# Substitutions in a nanobody modelled against a staphylococcal DUF1659 protein

The target was a DUF1659 domain-containing protein from Staphylococcus, possibly represented here by a single domain.

Target sequence: MNGINQLTVTFSRSFAGPDGKVKNFSRRFANINPQATTEQIKAFKVALENMLGEQFTTIELNKSEIVH

Starting nanobody (VHH) sequence: EVQLLESGGGLVQPGGSLRLSCAASGRTSSIYMMGWFRQAPGKGREFVATIFELVGTTYYGDSVKGRFTISRDNSKNTAYLQMNSLRAEDTAVYYCAAVSRRPGSSIYSGVDSYWGQGTQVTVSS

Co-folded model of the target and the binder:
Amino acid sequence: MNGINQLTVTFSRSFAGPDGKVKNFSRRFANINPQATTEQIKAFKVALENMLGEQFTTIELNKSEIVH
Amino acid sequence: EVQLLESGGGLVQPGGSLRLSCAASGRTSSIYMMGWFRQAPGKGREFVATIFELVGTTYYGDSVKGRFTISRDNSKNTAYLQMNSLRAEDTAVYYCAAVSRRPGSSIYSGVDSYWGQGTQVTVSS
């Protein structure tokens, strides 16, 4: 499929583990609508935090595109 | 205010299918995410599936991926969970959840969560 955009969104946070070392927790969402705005992605994060009782500090966006 | 009413639960044999419905009423235009959770006896509440209309996506818990499908009919303010290939471990009370924008607040700081009363799904031979 020519010209397909793919957007993957990762929400993550760091916390101290039982051994005192920093641990990371993340949730990855592949196949997000590539036309989603940053505002919509932040709304998604807030909804997930509220629904799941989780907190995330970092949003990572990975976009890929087939160029011809 | 939003009210959620689940339906469609019941007793089904392993390998069977059920379709759950969650009808939203009240100020439904502010809802921007709906989802399903479940709680089996003696266990914590487990995330099952969510649909997020603003970015056009669905997301599933690992234990149900490939077997369950979430969808939403915005004209009826209703979310559906199609559950196929049911297993004994899918036995639980299934809860619908919704997140809405709080009136007068930005979506970054002013959201409300709503939960239904639950519907029992029992998978047993």
């Amino acid at each position: 499929m020519n010209g397909i955009n793919q957007l993957t969104v990762t929400f993550s946070r760091s916390f101290a583990g039982p051994d005192g070392k920093v641990k990371n927790f993340s949730r990855r969402f592949a196949n997000i609508n590539p036309q989603a705005t940053t505002e919509q992605i932040k709304a998604f994060k807030v909804a997930l935090e509220n629904m799941l009782g989780e907190q995330f500090t970092t949003i990572e966006l990975n976009k890929s595109e087939i160029v011809h | 205010e939003v009210q959620l009413l689940e339906s469609g639960g019941g007793l089904v044999q392993p390998g069977g299918s059920l379709r759950l419905s969650c009808a939203a009423s009240g100020r439904t235009s502010s809802i921007y995410m709906m989802g399903w959770f479940r709680q089996a006896p003696g266990k914590g509440r487990e995330f099952v599936a969510t649909i997020f209309e603003l970015v056009g996506t669905t997301y599933y818990g690992d234990s149900v991926k490939g077997r369950f499908t979430i969808s939403r009919d915005n004209s009826k303010n209703t979310a559906y969970l199609q559950m196929n290939s049911l297993r004994a471990e899918d036995t639980a009370v299934y809860y619908c959840a919704a997140v809405s924008r709080r009136p007068g607040s930005s979506i970054y700081s002013g959201v409300d969560s709503y939960w239904g009363q639950g519907t029992q799904v029992t998978v047993s031979s």

The target site comprised a largely hydrophobic helical surface between E39 and L52, strand residues R27 to F29, and loop residues N31, I32, N33 and A36. All structures and outcomes described here were computed, and none was measured experimentally. Residues were numbered sequentially along each chain, without an antibody numbering scheme. Each round altered the current lead, initially the starting nanobody, which could not be placed reliably on the target.

## The three CDRs

Round 1 changed F to I at position 52 and Y to R at position 59 in the binder's CDR2, where the original contacts were unknown. The variant was predicted to bind worse. Its placement was also uncertain, so contacts could not explain the cost of replacing these two aromatic residues.

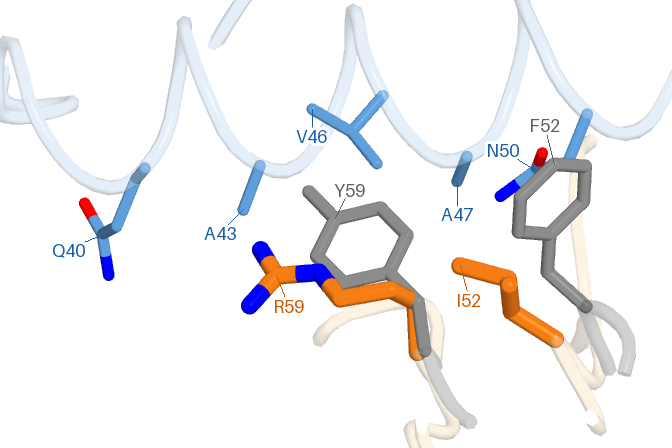
F to I at position 52 and Y to R at position 59 near target Q40, A43 and A47, with the old binder overlaid on the new pose (old side chains gray, new ones orange, target residues blue). Here and below, any dashes link polar atoms that lie close in one sampled model; the text counts only contacts that most of the models share.

Round 2 combined T to R at position 50 with L to F at position 54, two CDR2 sites without assigned partners. Predicted binding was worse. Both side chains grew, but no dependable pose showed whether either was too bulky.

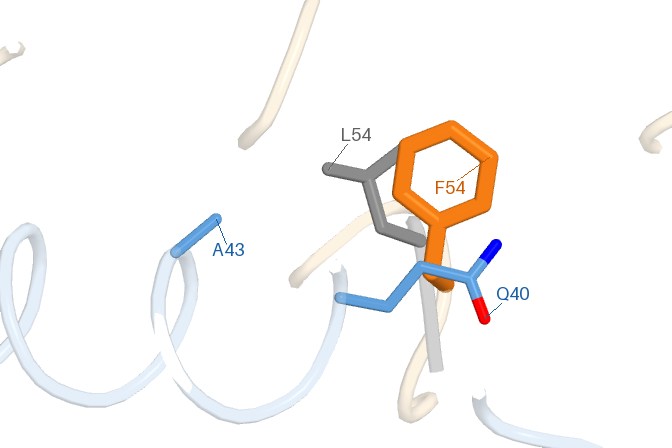
L to F at position 54, with target Q40 and A43.

In round 3, CDR3 received I to V at position 107 and S to P at position 113, neither of which had known contacts. This design was predicted to bind about as well as the current lead. Its orientation remained unresolved, and the pair was not kept.

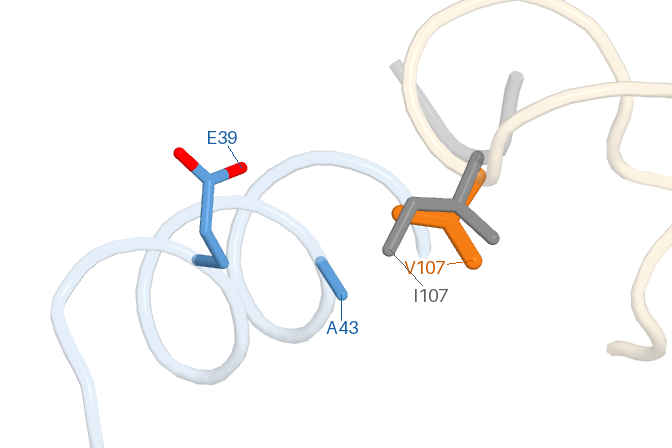
I to V at position 107, beside target E39 and A43.

Round 4 substituted G to K at position 35 in CDR1, where the glycine's relation to the target was undefined. The nanobody was predicted to bind worse. No reliable complex emerged to explain the effect of the long, positively charged side chain.

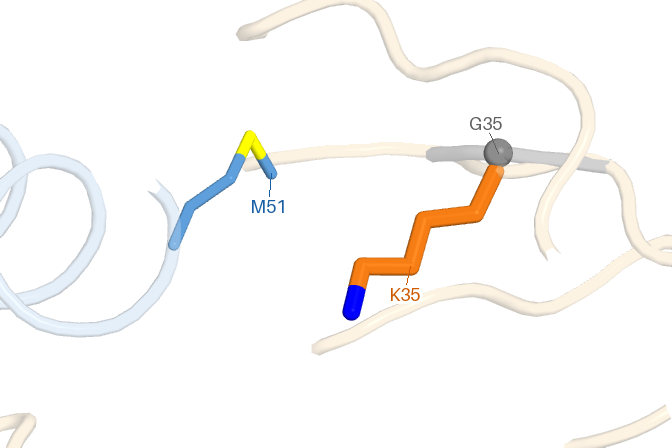
G to K at position 35 near target M51, with the old binder overlaid on the new pose.

Round 5 changed V to L at position 55 in CDR2, where the valine had no established partners. Predicted binding was essentially unchanged, and the substitution was not carried forward. The variant could nevertheless be placed, with L55 against target I32, A36, Q40 and F44. Leucine plausibly suited this mostly nonpolar patch, although reaching it was not enough for an improvement.

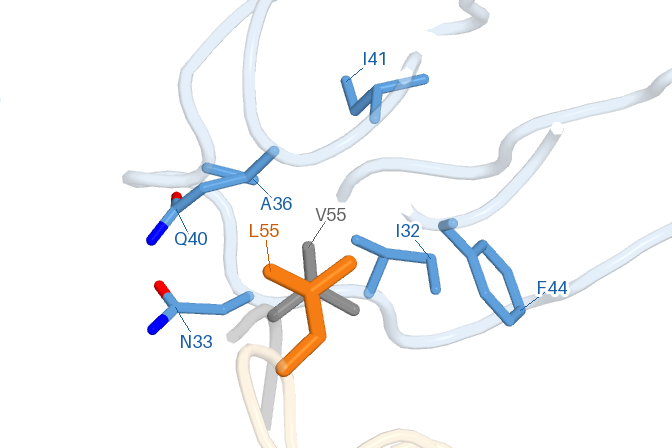
V to L at position 55, among target I32, A36, Q40 and F44.

Round 6 tested Y to Q at position 59, whose contacts in the current lead were unknown. The variant was predicted to bind about equally well. Its binding mode was no clearer, and the tyrosine was retained.

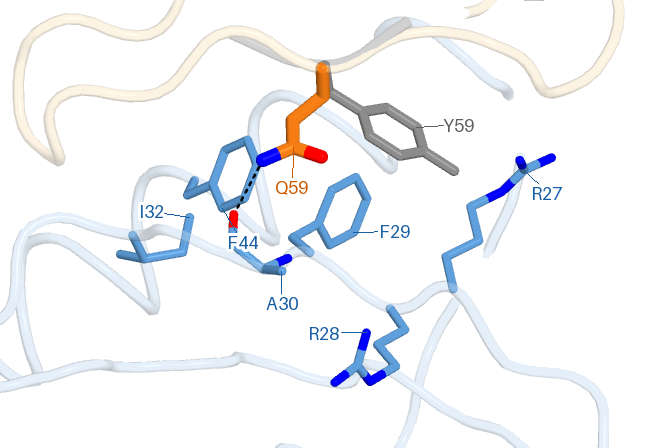
Y to Q at position 59, with target R27, F29 and I32.

Round 7 paired V to F at position 55 with P to G at position 103 in CDR3, both lacking defined contacts. Modelled binding was worse, and no trustworthy pose resulted. The ring may have been too large, or glycine may have loosened the loop, but the effects were not separated.

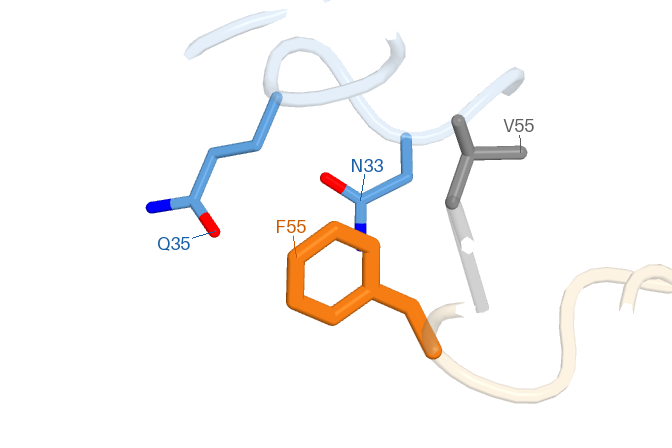
V to F at position 55 near target N33 and Q35, with the old binder overlaid on the new pose.

In round 8, the substitution was G to D at position 35, still without known partners. This variant was predicted to bind worse and could not be positioned with confidence. Since lysine had also been unfavorable, the position may have had little tolerance for added bulk or for charge of either sign.

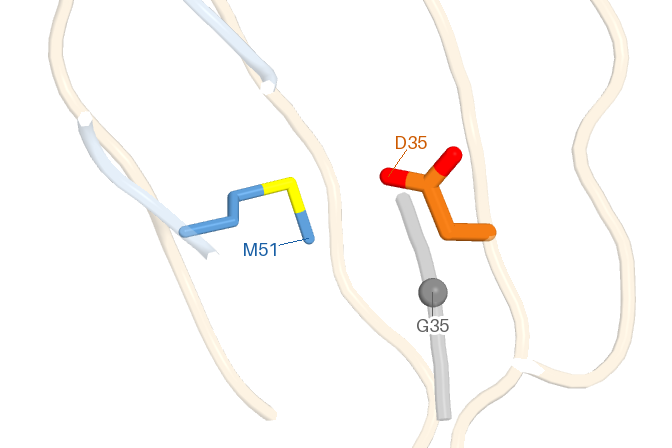
G to D at position 35, beside target M51.

Round 9 changed V to Y at position 99 in CDR3, where the valine's contacts were undetermined. Binding was predicted to be worse. The aromatic ring may have been hard to accommodate, though the uncertain placement left this a conjecture.

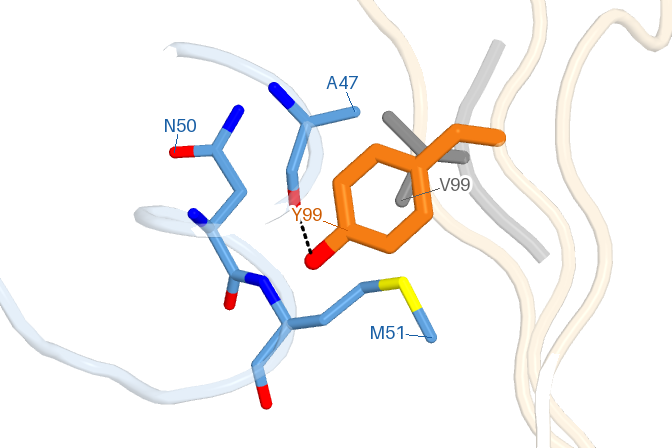
V to Y at position 99, with target A47, N50 and M51.

## CDR2 and the target's strand, loop and helix

Round 10 introduced V to I at position 55 and T to V at position 57 into the still unaltered starting sequence, in which neither had assignable contacts. The design was predicted to bind far better and became the current lead. Binder I55 rested against target I32, A36, Q40 and F44 and formed a main-chain hydrogen bond with the backbone of target N33, while binder V57 met target I32 and F44.

Valine resembles threonine in shape but has a methyl in place of the hydroxyl, and isoleucine adds a carbon to valine. Together they probably covered the hydrophobic patch between loop and helix more fully. Neither was tested alone, so the gain belonged to the pair.

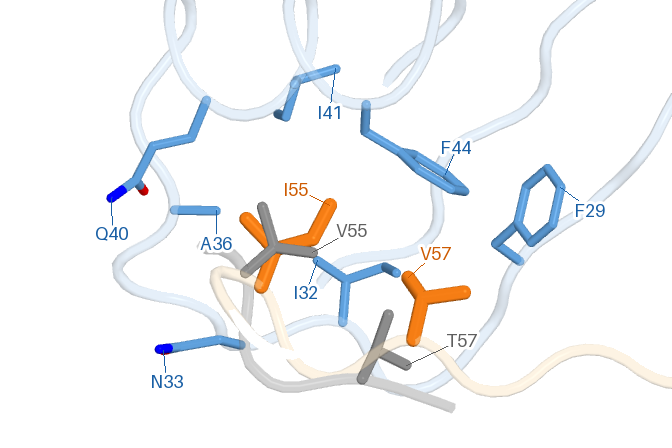
V to I at position 55 and T to V at position 57, with target I32, N33, A36, Q40 and F44.

Round 11 changed T to N at position 50 and F to M at position 52. The threonine had only grazed target L48 and M51, whereas the phenylalanine had lain against target A43 and F44. The variant was predicted to bind far worse and no longer had a well-defined pose. Loss of the ring, a polar amide beside hydrophobic residues, or both could have been responsible.

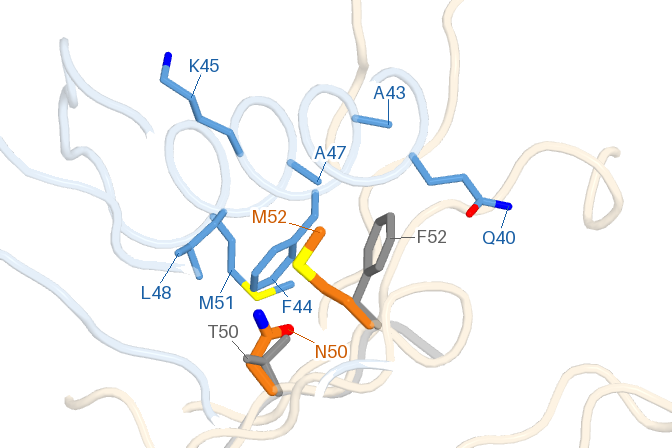
T to N at position 50 and F to M at position 52 near target A43, F44, L48 and M51, with the variant overlaid on the earlier pose.

Round 12 repeated Y to Q at position 59, now in a lead where the tyrosine lay against target R27 and F29 and hydrogen-bonded to R27. Predicted binding was far worse. The glutamine still touched F29 and bonded to the backbone of target A30, but contact with R27 was gone. The ring and hydroxyl probably suited this strand better than a flexible amide. The same substitution may have been neutral in round 6 because there was then no settled interface to disrupt.

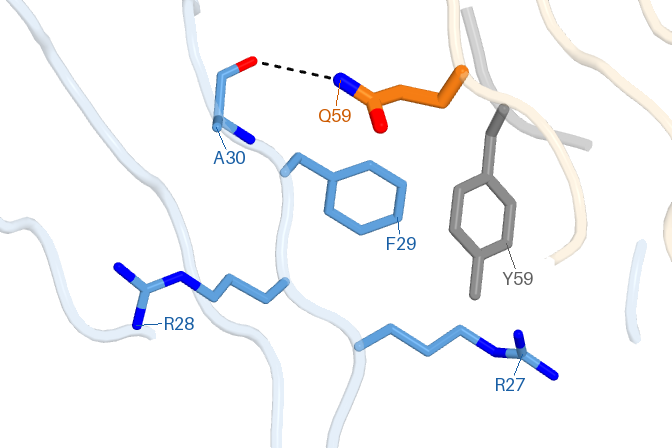
Y to Q at position 59, alongside target R27, F29 and A30.

## The CDRs along the target helix

Round 13 substituted V to T at position 111 in CDR3, where the valine had contacted target V46 and N50. The variant was predicted to bind about as well as the current lead and was not adopted. The threonine hydrogen-bonded to N50, but both it and binder Y108 lost contact with target V46. The polar gain may have roughly offset the lost packing.

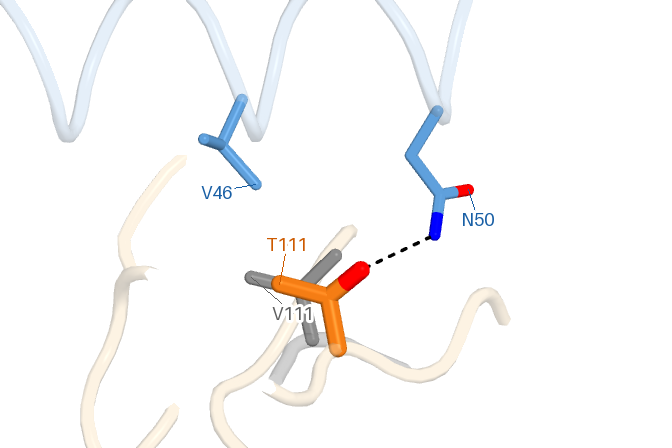
V to T at position 111, with target V46 and N50.

Round 14 changed F to Y at position 52, adding a hydroxyl to the ring that met target A43 and F44. This design was predicted to bind better and became the current lead. The tyrosine retained only the F44 contact. Elsewhere, binder Y32 gained a hydrogen bond to the backbone of target A43, and binder L54 lost contact with target Q40. Keeping an aromatic ring probably preserved the fit against F44, but the contacts did not clearly explain the hydroxyl's benefit.

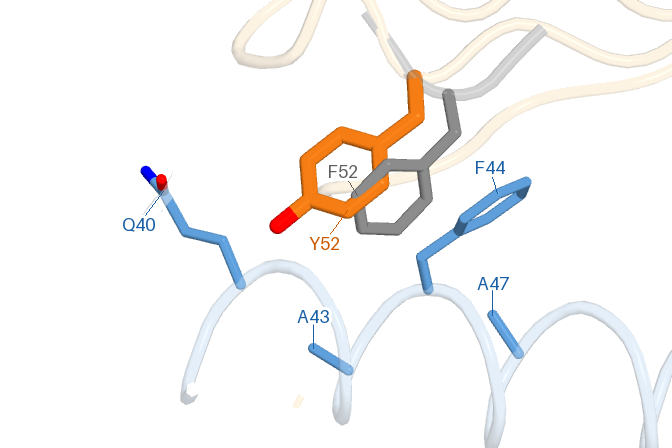
F to Y at position 52, among target Q40, A43, F44 and A47.

Round 15 combined Y to E at position 32 in CDR1 with D to Q at position 112 in CDR3. Besides its hydrogen bond, the tyrosine had leaned on target A43 and A47, while the aspartate had no persistent partner on the target. Binding was predicted to be better, and both substitutions were carried forward. Binder E32 only brushed target A47, and binder Q112 did likewise at target N50, while binder L54 regained its contact with target Q40. The Y32 hydrogen bond thus appeared dispensable. A small repositioning may have helped, but neither substitution could be credited alone.

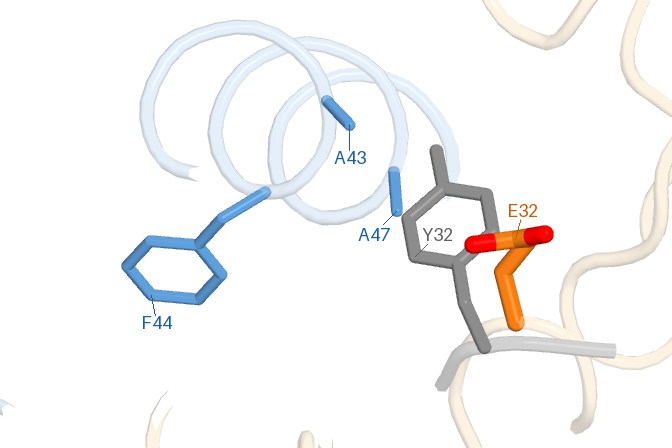
Y to E at position 32, with target A43, F44 and A47.

Round 16 changed M to V at position 33 in CDR1, where the methionine had spanned target F44, A47, L48 and M51. The variant was predicted to bind far worse and was discarded. Valine touched only A47 and M51, suggesting that a short, branched side chain could not match the reach of flexible methionine toward F44 and L48.

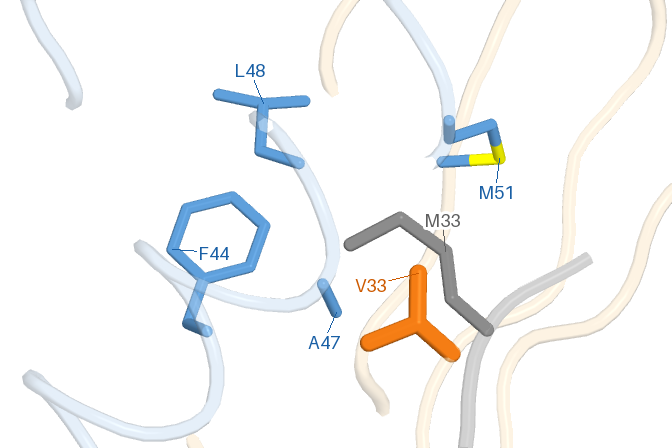
M to V at position 33, facing target F44, A47, L48 and M51.

## The interface as a whole

The best design came from round 15 and carried Y to E at position 32, F to Y at position 52, V to I at position 55, T to V at position 57 and D to Q at position 112. It was predicted to bind far better than the starting nanobody, with moderate confidence in the modelled interface.

Final sequence: EVQLLESGGGLVQPGGSLRLSCAASGRTSSIEMMGWFRQAPGKGREFVATIYELIGVTYYGDSVKGRFTISRDNSKNTAYLQMNSLRAEDTAVYYCAAVSRRPGSSIYSGVQSYWGQGTQVTVSS

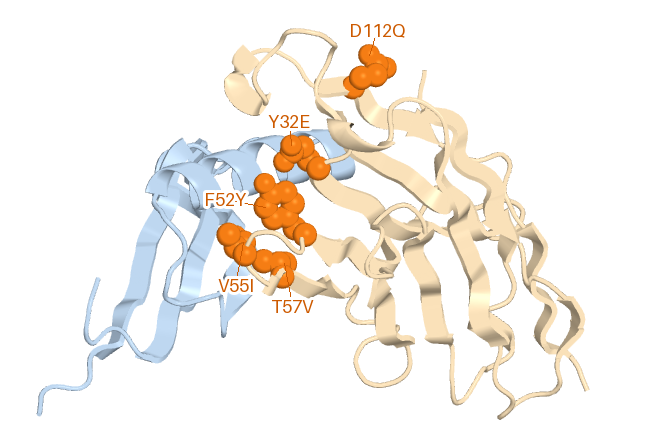
The final complex, with the target pale blue, the binder pale orange and side chains differing from the start as orange spheres.

The predictions favored hydrophobic coverage centered on target F44. On the binder, this meant aliphatic residues at positions 55 and 57, an aromatic ring at 52, preferably tyrosine, and a long nonpolar side chain at 33. Tyrosine at 59 was favored against target R27 and F29. Binder framework residues F37 and F47 covered target M51 and L52, while binder L54, V99, I107, Y108 and V111 lined the helix, with Y108 hydrogen-bonding to target E39.

Polar side chains were accepted at binder positions 32, 111 and 112. The predictions argued against shortening M33, exchanging Y59 for glutamine in the established interface, or removing the ring at 52, although that was tested only in pairs. On the weaker evidence of designs with uncertain placement, they also disfavored charge at position 35 and tyrosine at position 99.